# Designing a minibinder against ApaG

The target was ApaG, a small bacterial protein built mainly from beta strands.

Target sequence: MYRAVTRQIEVLVEPEFLPERSSPEKQQFFWAYSITIVNGGPDSVQLKTRHWVITDGFGQQQEVRGEGVVGEQPVIGPGERYEYTSGVPLTTSSGFMTGSYQMVTEDGEAFDLAIPLFSLDSPDIRRTLN

The starting binder was a minibinder of 83 residues: RDVEVIAASYRASPDRLEITVAYRARDPRLAGPAGSDEVLAAAREALGLEPDPDGRRYELLHVEMRRMSDDEARAVFHLRRRR

The predicted pose of the binder on its target:
């Protein structure tokens, strides 16, 4: 479980390696990760855009930008939460992800909600032969 | 592993393809990343897009998924054209 907090808003990320979607012999590694956004602050916020930075085991980066998540720009009220899942492939057995959401308050103030840096790790590095 | 597409759309640029799909699936795997390749295949078929089962034309960068009810879900696939 990874956690970041911005303006009393928590972003929780829990990654999971999916061996059934992976083929280490073909350099195909796939993770699911669940995301929970918990608004512990006094104001409603709306998720407008998101930005992901995905780094593989060689240090090569991919960026994903877009409006909303899952086709929505949810409004998250005080004490409310919003959950969704994501999937990400890498060609390496490990890597990292980070990013941000651009949020807007009821008063129209924009701010960045940090996504925690989290590792993508896999157990396939066990080898009996070298 | 039944995926019934309710609605789908896509947005393409020279190097990116974004596919949005709303669908029904009773198997919980199909509402999450473990089953996302089947959902993508169903969405491509519903949109009349050419199949890409080996990922030779597009590589998946990221998928976002959310269960909306017991049997309804949404997914957004972010793909990059291979050159």
């Amino acid at each position: 479980m990874y956690r970041a907090v911005t303006r009393q808003i928590e972003v929780l990320v829990e990654p999971e390696f999916l061996p059934e979607r992976s083929s280490p012999e073909k350099q195909q590694f796939f993770w699911a990760y669940s995301i929970t956004i918990v608004n512990g602050g006094p104001d409603s916020v709306q998720l407008k855009t998101r930005h992901w930075v995905i780094t593989d085991g060689f240090g090569q980066q991919q960026e994903v930008r877009g409006e909303g998540v899952v086709g929505e720009q949810p409004v998250i009220g005080p004490g409310e939460r919003y959950e969704y899942t994501s999937g990400v492939p890498l060609t390496t057995s490990s890597g990292f992800m980070t990013g941000s959401y651009q949020m807007v308050t009821e008063d129209g103030e924009a701010f960045d909600l940090a996504i925690p840096l989290f590792s993508l790790d896999s157990p396939d590095i066990r080898r009996t032969l070298n | 592993r039944d995926v019934e597409v309710i609605a789908a759309s896509y947005r393409a640029s020279p190097d990116r393809l974004e596919i949005t799909v709303a669908y029904r699936a009773r198997d919980p795997r199909l509402a999450g990343p473990a089953g996302s390749d089947e959902v993508l295949a169903a969405a491509r078929e519903a949109l009349g897009l050419e199949p890409d089962p080996d990922g030779r034309r597009y590589e998946l960068l990221h998928v976002e998924m959310r269960r909306m009810s017991d049997d309804e879900a949404r997914a957004v696939f972010h793909l990059r054209r291979r050159r």

The site lay along the target's strand residues Y82 to P89, flanked by Y33, R50, W52 and Q62 to V64, and by loops bearing R21 and V70. All structures and effects on binding described here were computed by structure prediction, not measured in a laboratory. Replacements were always made in the binder, and each variant was built from, and compared with, the best design so far.

## R to F at position 16, A to L at position 75

The binder's R16, in strand 2, grazed target E63, while its A75, in strand 4, grazed target V70. The variant ranked far worse and was dropped. It could not be placed reliably on the target, so no contacts explained the result.

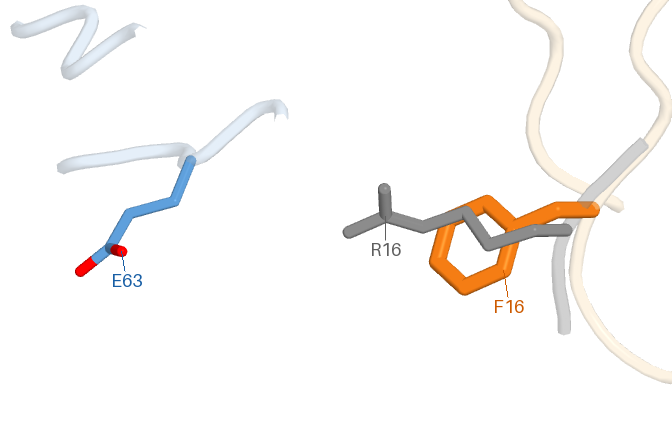
R to F at position 16 beside target E63, with the old side chain gray, the new one orange and target residues blue. Here and below, any dashes link polar atoms that lie close in one sampled model; the text counts only contacts that most of the models share.

## T to R at position 20, L to A at position 47

Neither T20, in the binder's strand 2, nor L47, in helix 1, had a lasting contact with the target. Predicted affinity rose, and both replacements were carried forward. The new R20 brushed target E67 and G71, A47 stayed clear, and binder E64 settled against target V70. An arginine near acidic E67 may have helped, but the two replacements were not tested separately.

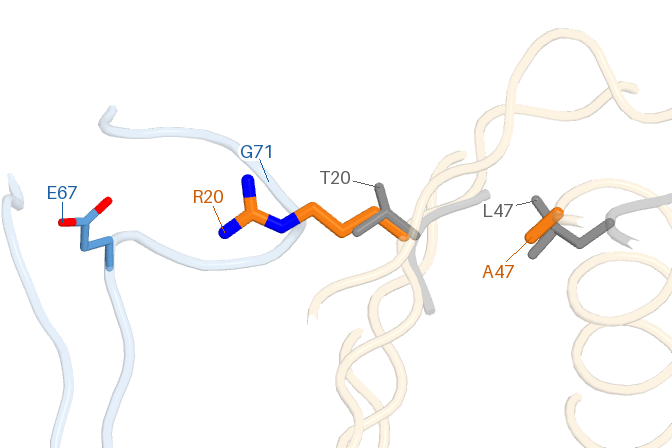
T to R at position 20 and L to A at position 47, with target E67 and G71.

## A to G at position 34, L to V at position 60

Binder A34, in a loop, skimmed target L18, E20 and R21. L60, in strand 3, rested against target F30 and P89. This pair ranked worse and was set aside. V60 reached only P89, G34 no longer approached E20, and binder D37 lost target R21, although binder P33 picked up F30. Shorter side chains may have filled this end of the site less well.

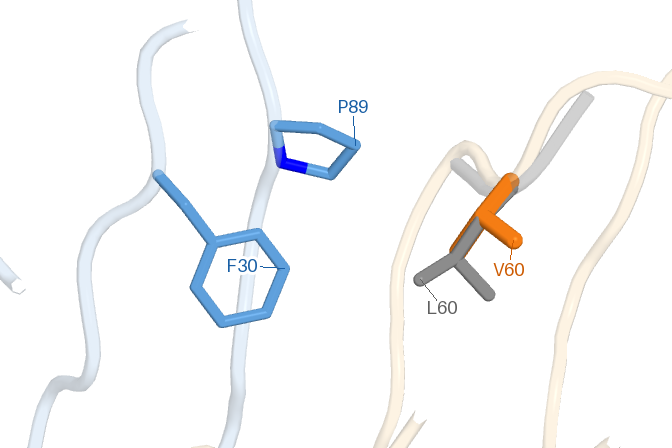
L to V at position 60, with target F30 and P89.

## A to I at position 34, V to F at position 63

The binder's A34 lay lightly against the target loop around E20. Its V63, in strand 3, sat against target G87 and made backbone hydrogen bonds to S86 and G87. Predicted affinity fell, and neither replacement was kept. F63 preserved those bonds and I34 met target L18, but binder P33 came away from target S86 and G87. The added bulk possibly displaced the proline's loop.

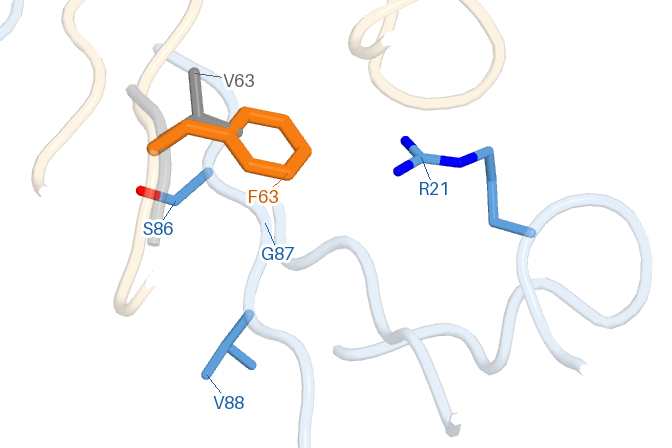
V to F at position 63, with target R21, S86, G87 and V88.

## H to D at position 78

In strand 4, binder H78 hydrogen-bonded to target R50 and leaned on V64. The variant ranked far better and became the best design so far. D78 kept the V64 contact and formed a salt bridge with R50. As the only replacement, it could take the credit: a negative carboxylate probably suited the positive arginine better than a mostly neutral histidine did.

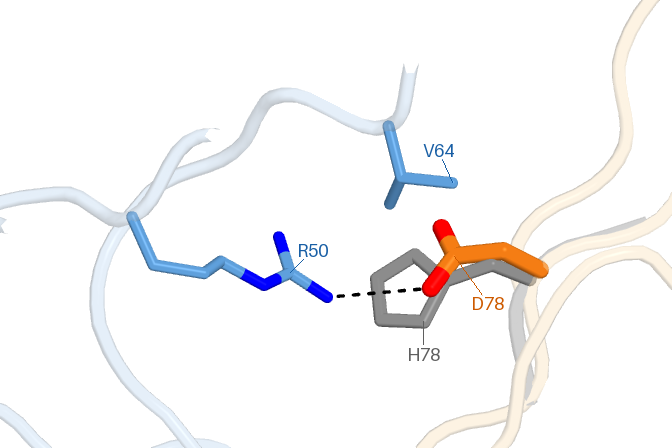
H to D at position 78, with target R50 and V64.

## D to E at position 37, L to R at position 60

Binder D37, in helix 1, lay against target R21, and binder L60 against target P89. A large fall in predicted affinity ruled out this pair. E37 lost steady contact, and R60 left P89 for F30. Target R21 lost its hydrogen bonds to binder P33 and S36, gained one to A34, and ended up near the binder's like-charged R29. Both that rearrangement and a charge in a nonpolar patch may have been costly.

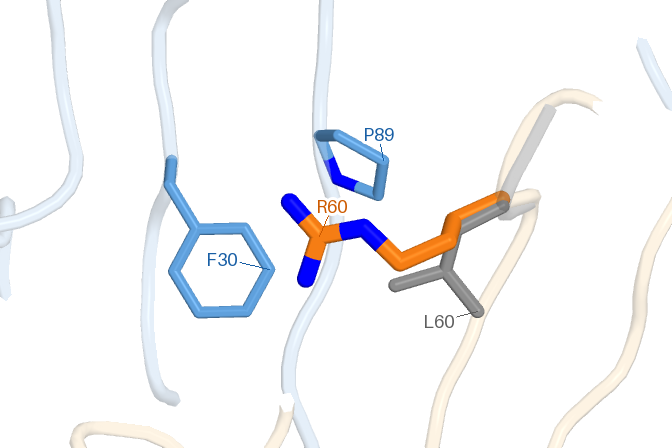
L to R at position 60, with target F30 and P89.

## L to F at position 61, M to Y at position 65

Both positions were in the binder's strand 3. L61 touched target Q62 and V64, and M65 hydrogen-bonded through its backbone to target T85. The combination ranked far worse and was discarded. F61 retained only V64, and Y65 kept the backbone pairing with T85 but lost another bond to it. Binder L60 and H62 also parted from target P89 and W52, respectively, suggesting that the rings disturbed the strand's fit.

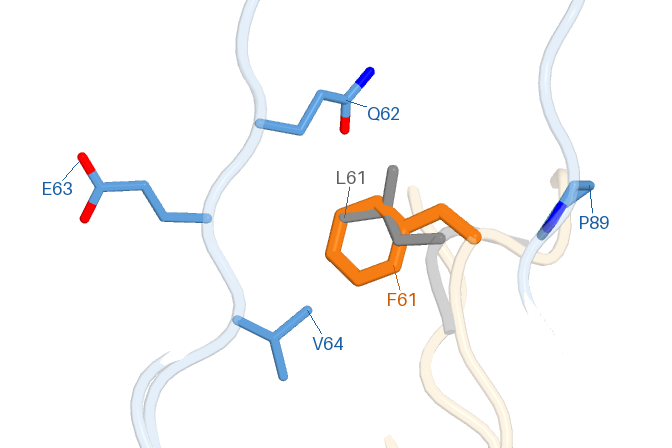
L to F at position 61, with target Q62, E63, V64 and P89.

## D to E at position 37, V to Y at position 63

The binder's D37 adjoined target R21, while its V63 was bonded through the backbone to target S86 and G87. Predicted affinity dropped steeply, leaving the best design so far unchanged. E37 still touched R21, but Y63 lost the S86 bond. As with phenylalanine at 63, binder P33 separated from target S86 and G87. This hinted at crowding by the ring, though neither aromatic residue was tested alone.

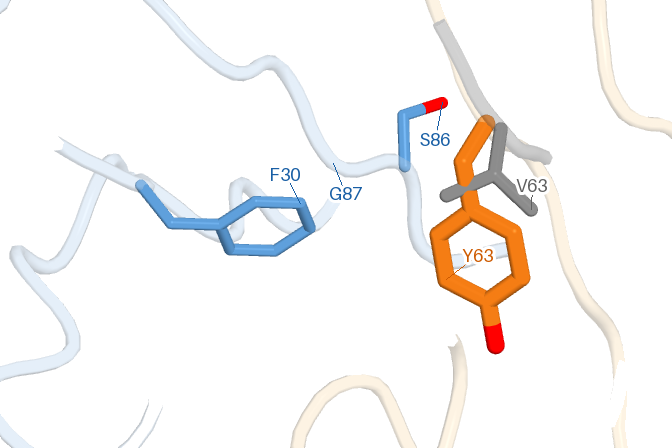
V to Y at position 63, with target F30, S86 and G87.

## A to K at position 34, A to M at position 75

These binder alanines made only glancing contact, A34 with target L18, E20 and R21, and A75 with target V70. The variant ranked about the same and was not adopted. K34 lay against L18 and E20, while M75 still only skimmed V70. Binder E18 gained a salt bridge to target R50, but binder P33 left target S86 and G87, so gains and losses may have cancelled.

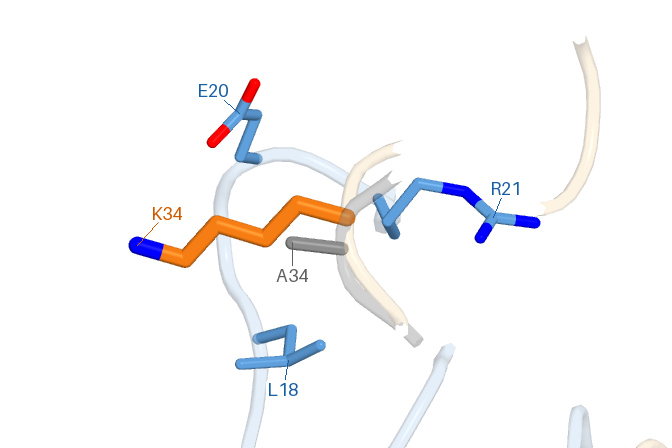
A to K at position 34, with target L18, E20 and R21.

## E to R at position 18, L to F at position 61

Binder E18, in strand 2, just reached target R50, and binder L61 nestled against target Q62 and V64. With these replacements the design ranked worse, and it went no further. R18 hydrogen-bonded to the backbone of target R65 but brought a positive charge close to R50. F61 again lost Q62, and binder H62 again lost target W52. Charge repulsion, the ring's bulk or both were plausible causes.

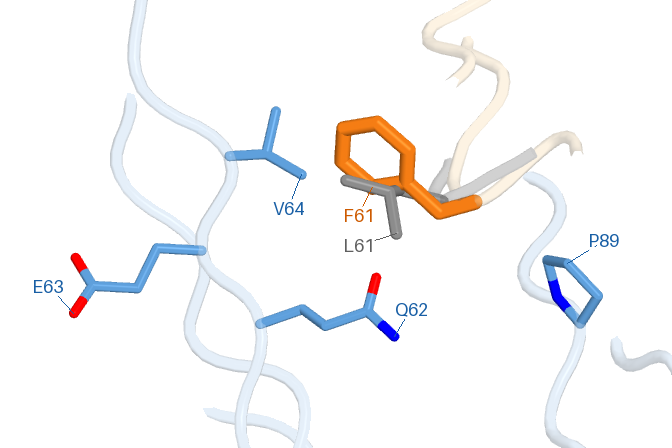
L to F at position 61, with target Q62, E63, V64 and P89.

## G to T at position 32, M to Y at position 65

The binder's loop residue G32 brushed target T85, to which the backbone of binder M65 was hydrogen-bonded. Predicted affinity fell sharply, and the pair was rejected. T32 had no lasting target contact, Y65 again lost a bond to T85, and binder V63 lost its bond to target S86. Tyrosine may have unsettled the strand pairing, or the loop may have needed glycine's flexibility.

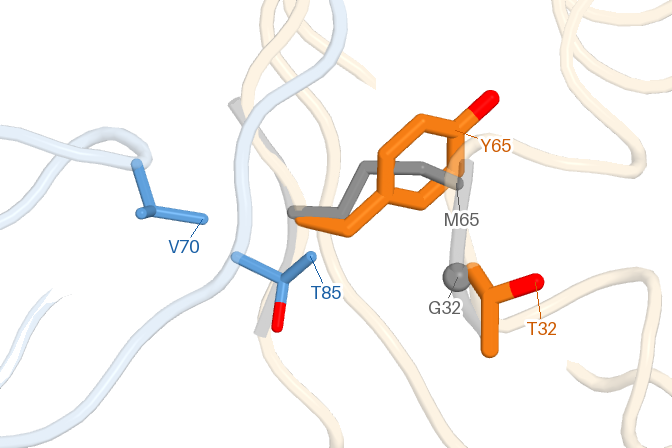
M to Y at position 65 and G to T at position 32, with target V70 and T85.

## R to E at position 11, M to E at position 68

Binder R11, in strand 1, made no steady contact with the target, and M68, in a loop, grazed target E72. This variant ranked better, so both replacements were kept. E11 remained out of contact, and E68 sat near the like-charged E72, which did not explain the gain. Elsewhere, binder E18 formed a salt bridge with target R50, binder E64 shifted its packing from target V70 to R50, and binder R74 drew against target E72. The benefit may therefore have been indirect.

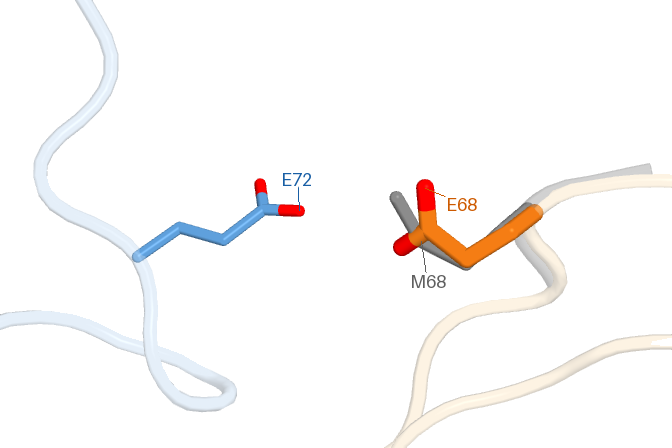
M to E at position 68, with target E72.

## A to Y at position 34, H to L at position 62

Binder A34 sat at the fringe of target L18, E20 and R21. H62, in strand 3, lay against target Y33 and W52 and hydrogen-bonded to Y33. The variant ranked far worse and was abandoned. No dependable binding arrangement emerged. Leucine could not supply histidine's side-chain hydrogen bond, a plausible cost, but the tyrosine could also have been responsible.

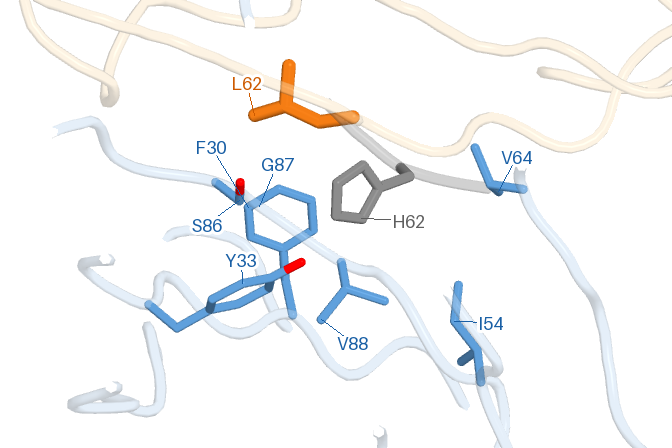
H to L at position 62, with the variant overlaid on the earlier design's pose beside target F30, Y33, I54, V64, S86, G87 and V88.

## R to Y at position 66, D to Q at position 78

Binder R66, in strand 3, lay along target V70, Y82 and Y84 and hydrogen-bonded to the backbone of E83. Binder D78 held its salt bridge with target R50 and touched V64. Predicted affinity fell, and the original residues stayed. Y66 kept the packing but not the hydrogen bond. Neutral Q78 lost the salt bridge, as did binder E18, consistent with R50 favoring acidic partners, although Y66 may have contributed.

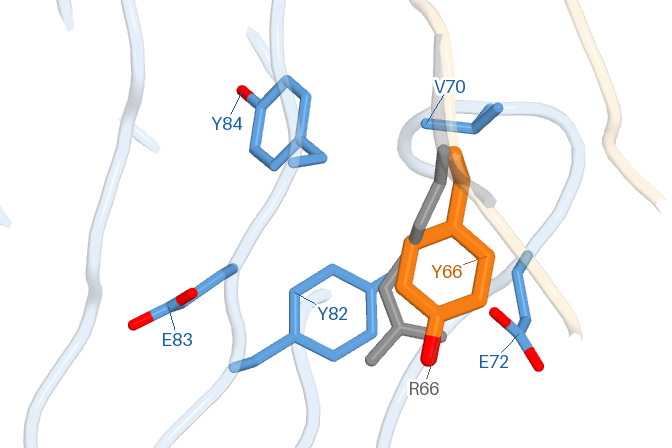
R to Y at position 66, with target V70, E72, Y82, E83 and Y84.

## L to I at position 60, A to F at position 75

The binder's L60 rested on target P89, and its A75 lay at the edge of target V70. The result ranked far worse and was not retained. I60 still touched P89, while F75 had no steady target contact. Binder D37 gained a salt bridge with target R21, but binder P33 lost its hold on R21, S86 and G87. Either replacement might have shifted the binder's seating.

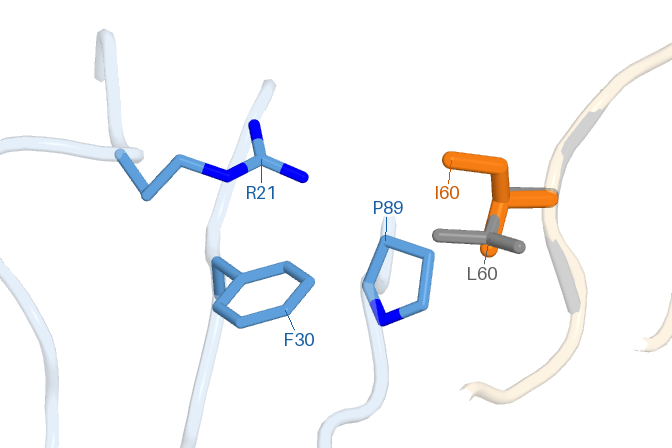
L to I at position 60, with target R21, F30 and P89.

## E to Q at position 68

Binder E68 sat close to target E72, both negatively charged. Predicted affinity was essentially unchanged, and E68 stayed. Q68 hydrogen-bonded to E72 and binder R66 gained a salt bridge to it, while binder R74 no longer packed against it. Relieving the apparent repulsion brought no net gain, suggesting that charge at this position mattered little.

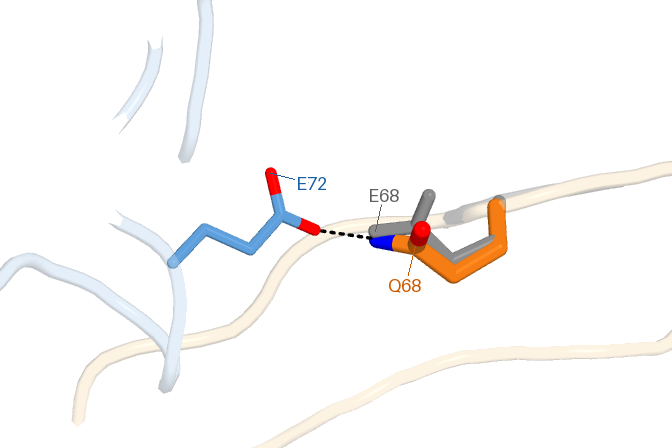
E to Q at position 68, with target E72.

## The best design

The overall best carried R to E at position 11, T to R at position 20, L to A at position 47, M to E at position 68 and H to D at position 78. It ranked far better than the start, and its interface was predicted with confidence.

Final sequence: RDVEVIAASYEASPDRLEIRVAYRARDPRLAGPAGSDEVLAAAREAAGLEPDPDGRRYELLHVEMRRESDDEARAVFDLRRRR

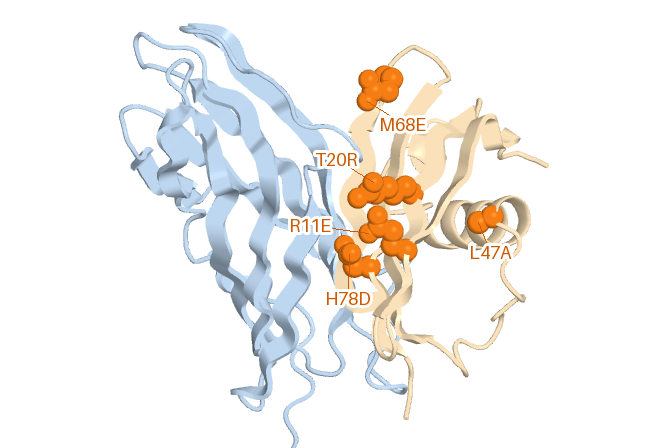
The final complex, with the target pale blue, the binder pale orange and side chains differing from the start as orange spheres.

## What ApaG wanted from a binder

The predictions favored acidic side chains around target R50. Aspartate at binder position 78 gave the clearest evidence, with E18 and E64 also forming salt bridges there.

Binder strand 3 carried much of the modelled interface, pairing with target G87 and T85 through the backbones of V63 and M65. The favored designs kept those nonaromatic side chains, along with leucines at 60 and 61, a hydrogen-bonding histidine at 62 and a long arginine at 66. Nearby, binder P33 lay against target T85 to G87 and joined binder S36 and D37 in holding target R21.

The predictions disfavored variants with aromatic rings at binder positions 61, 63 or 65, a substitute for L60, or an added positive charge beside target R50. Those replacements all came in pairs, so their individual costs remained uncertain.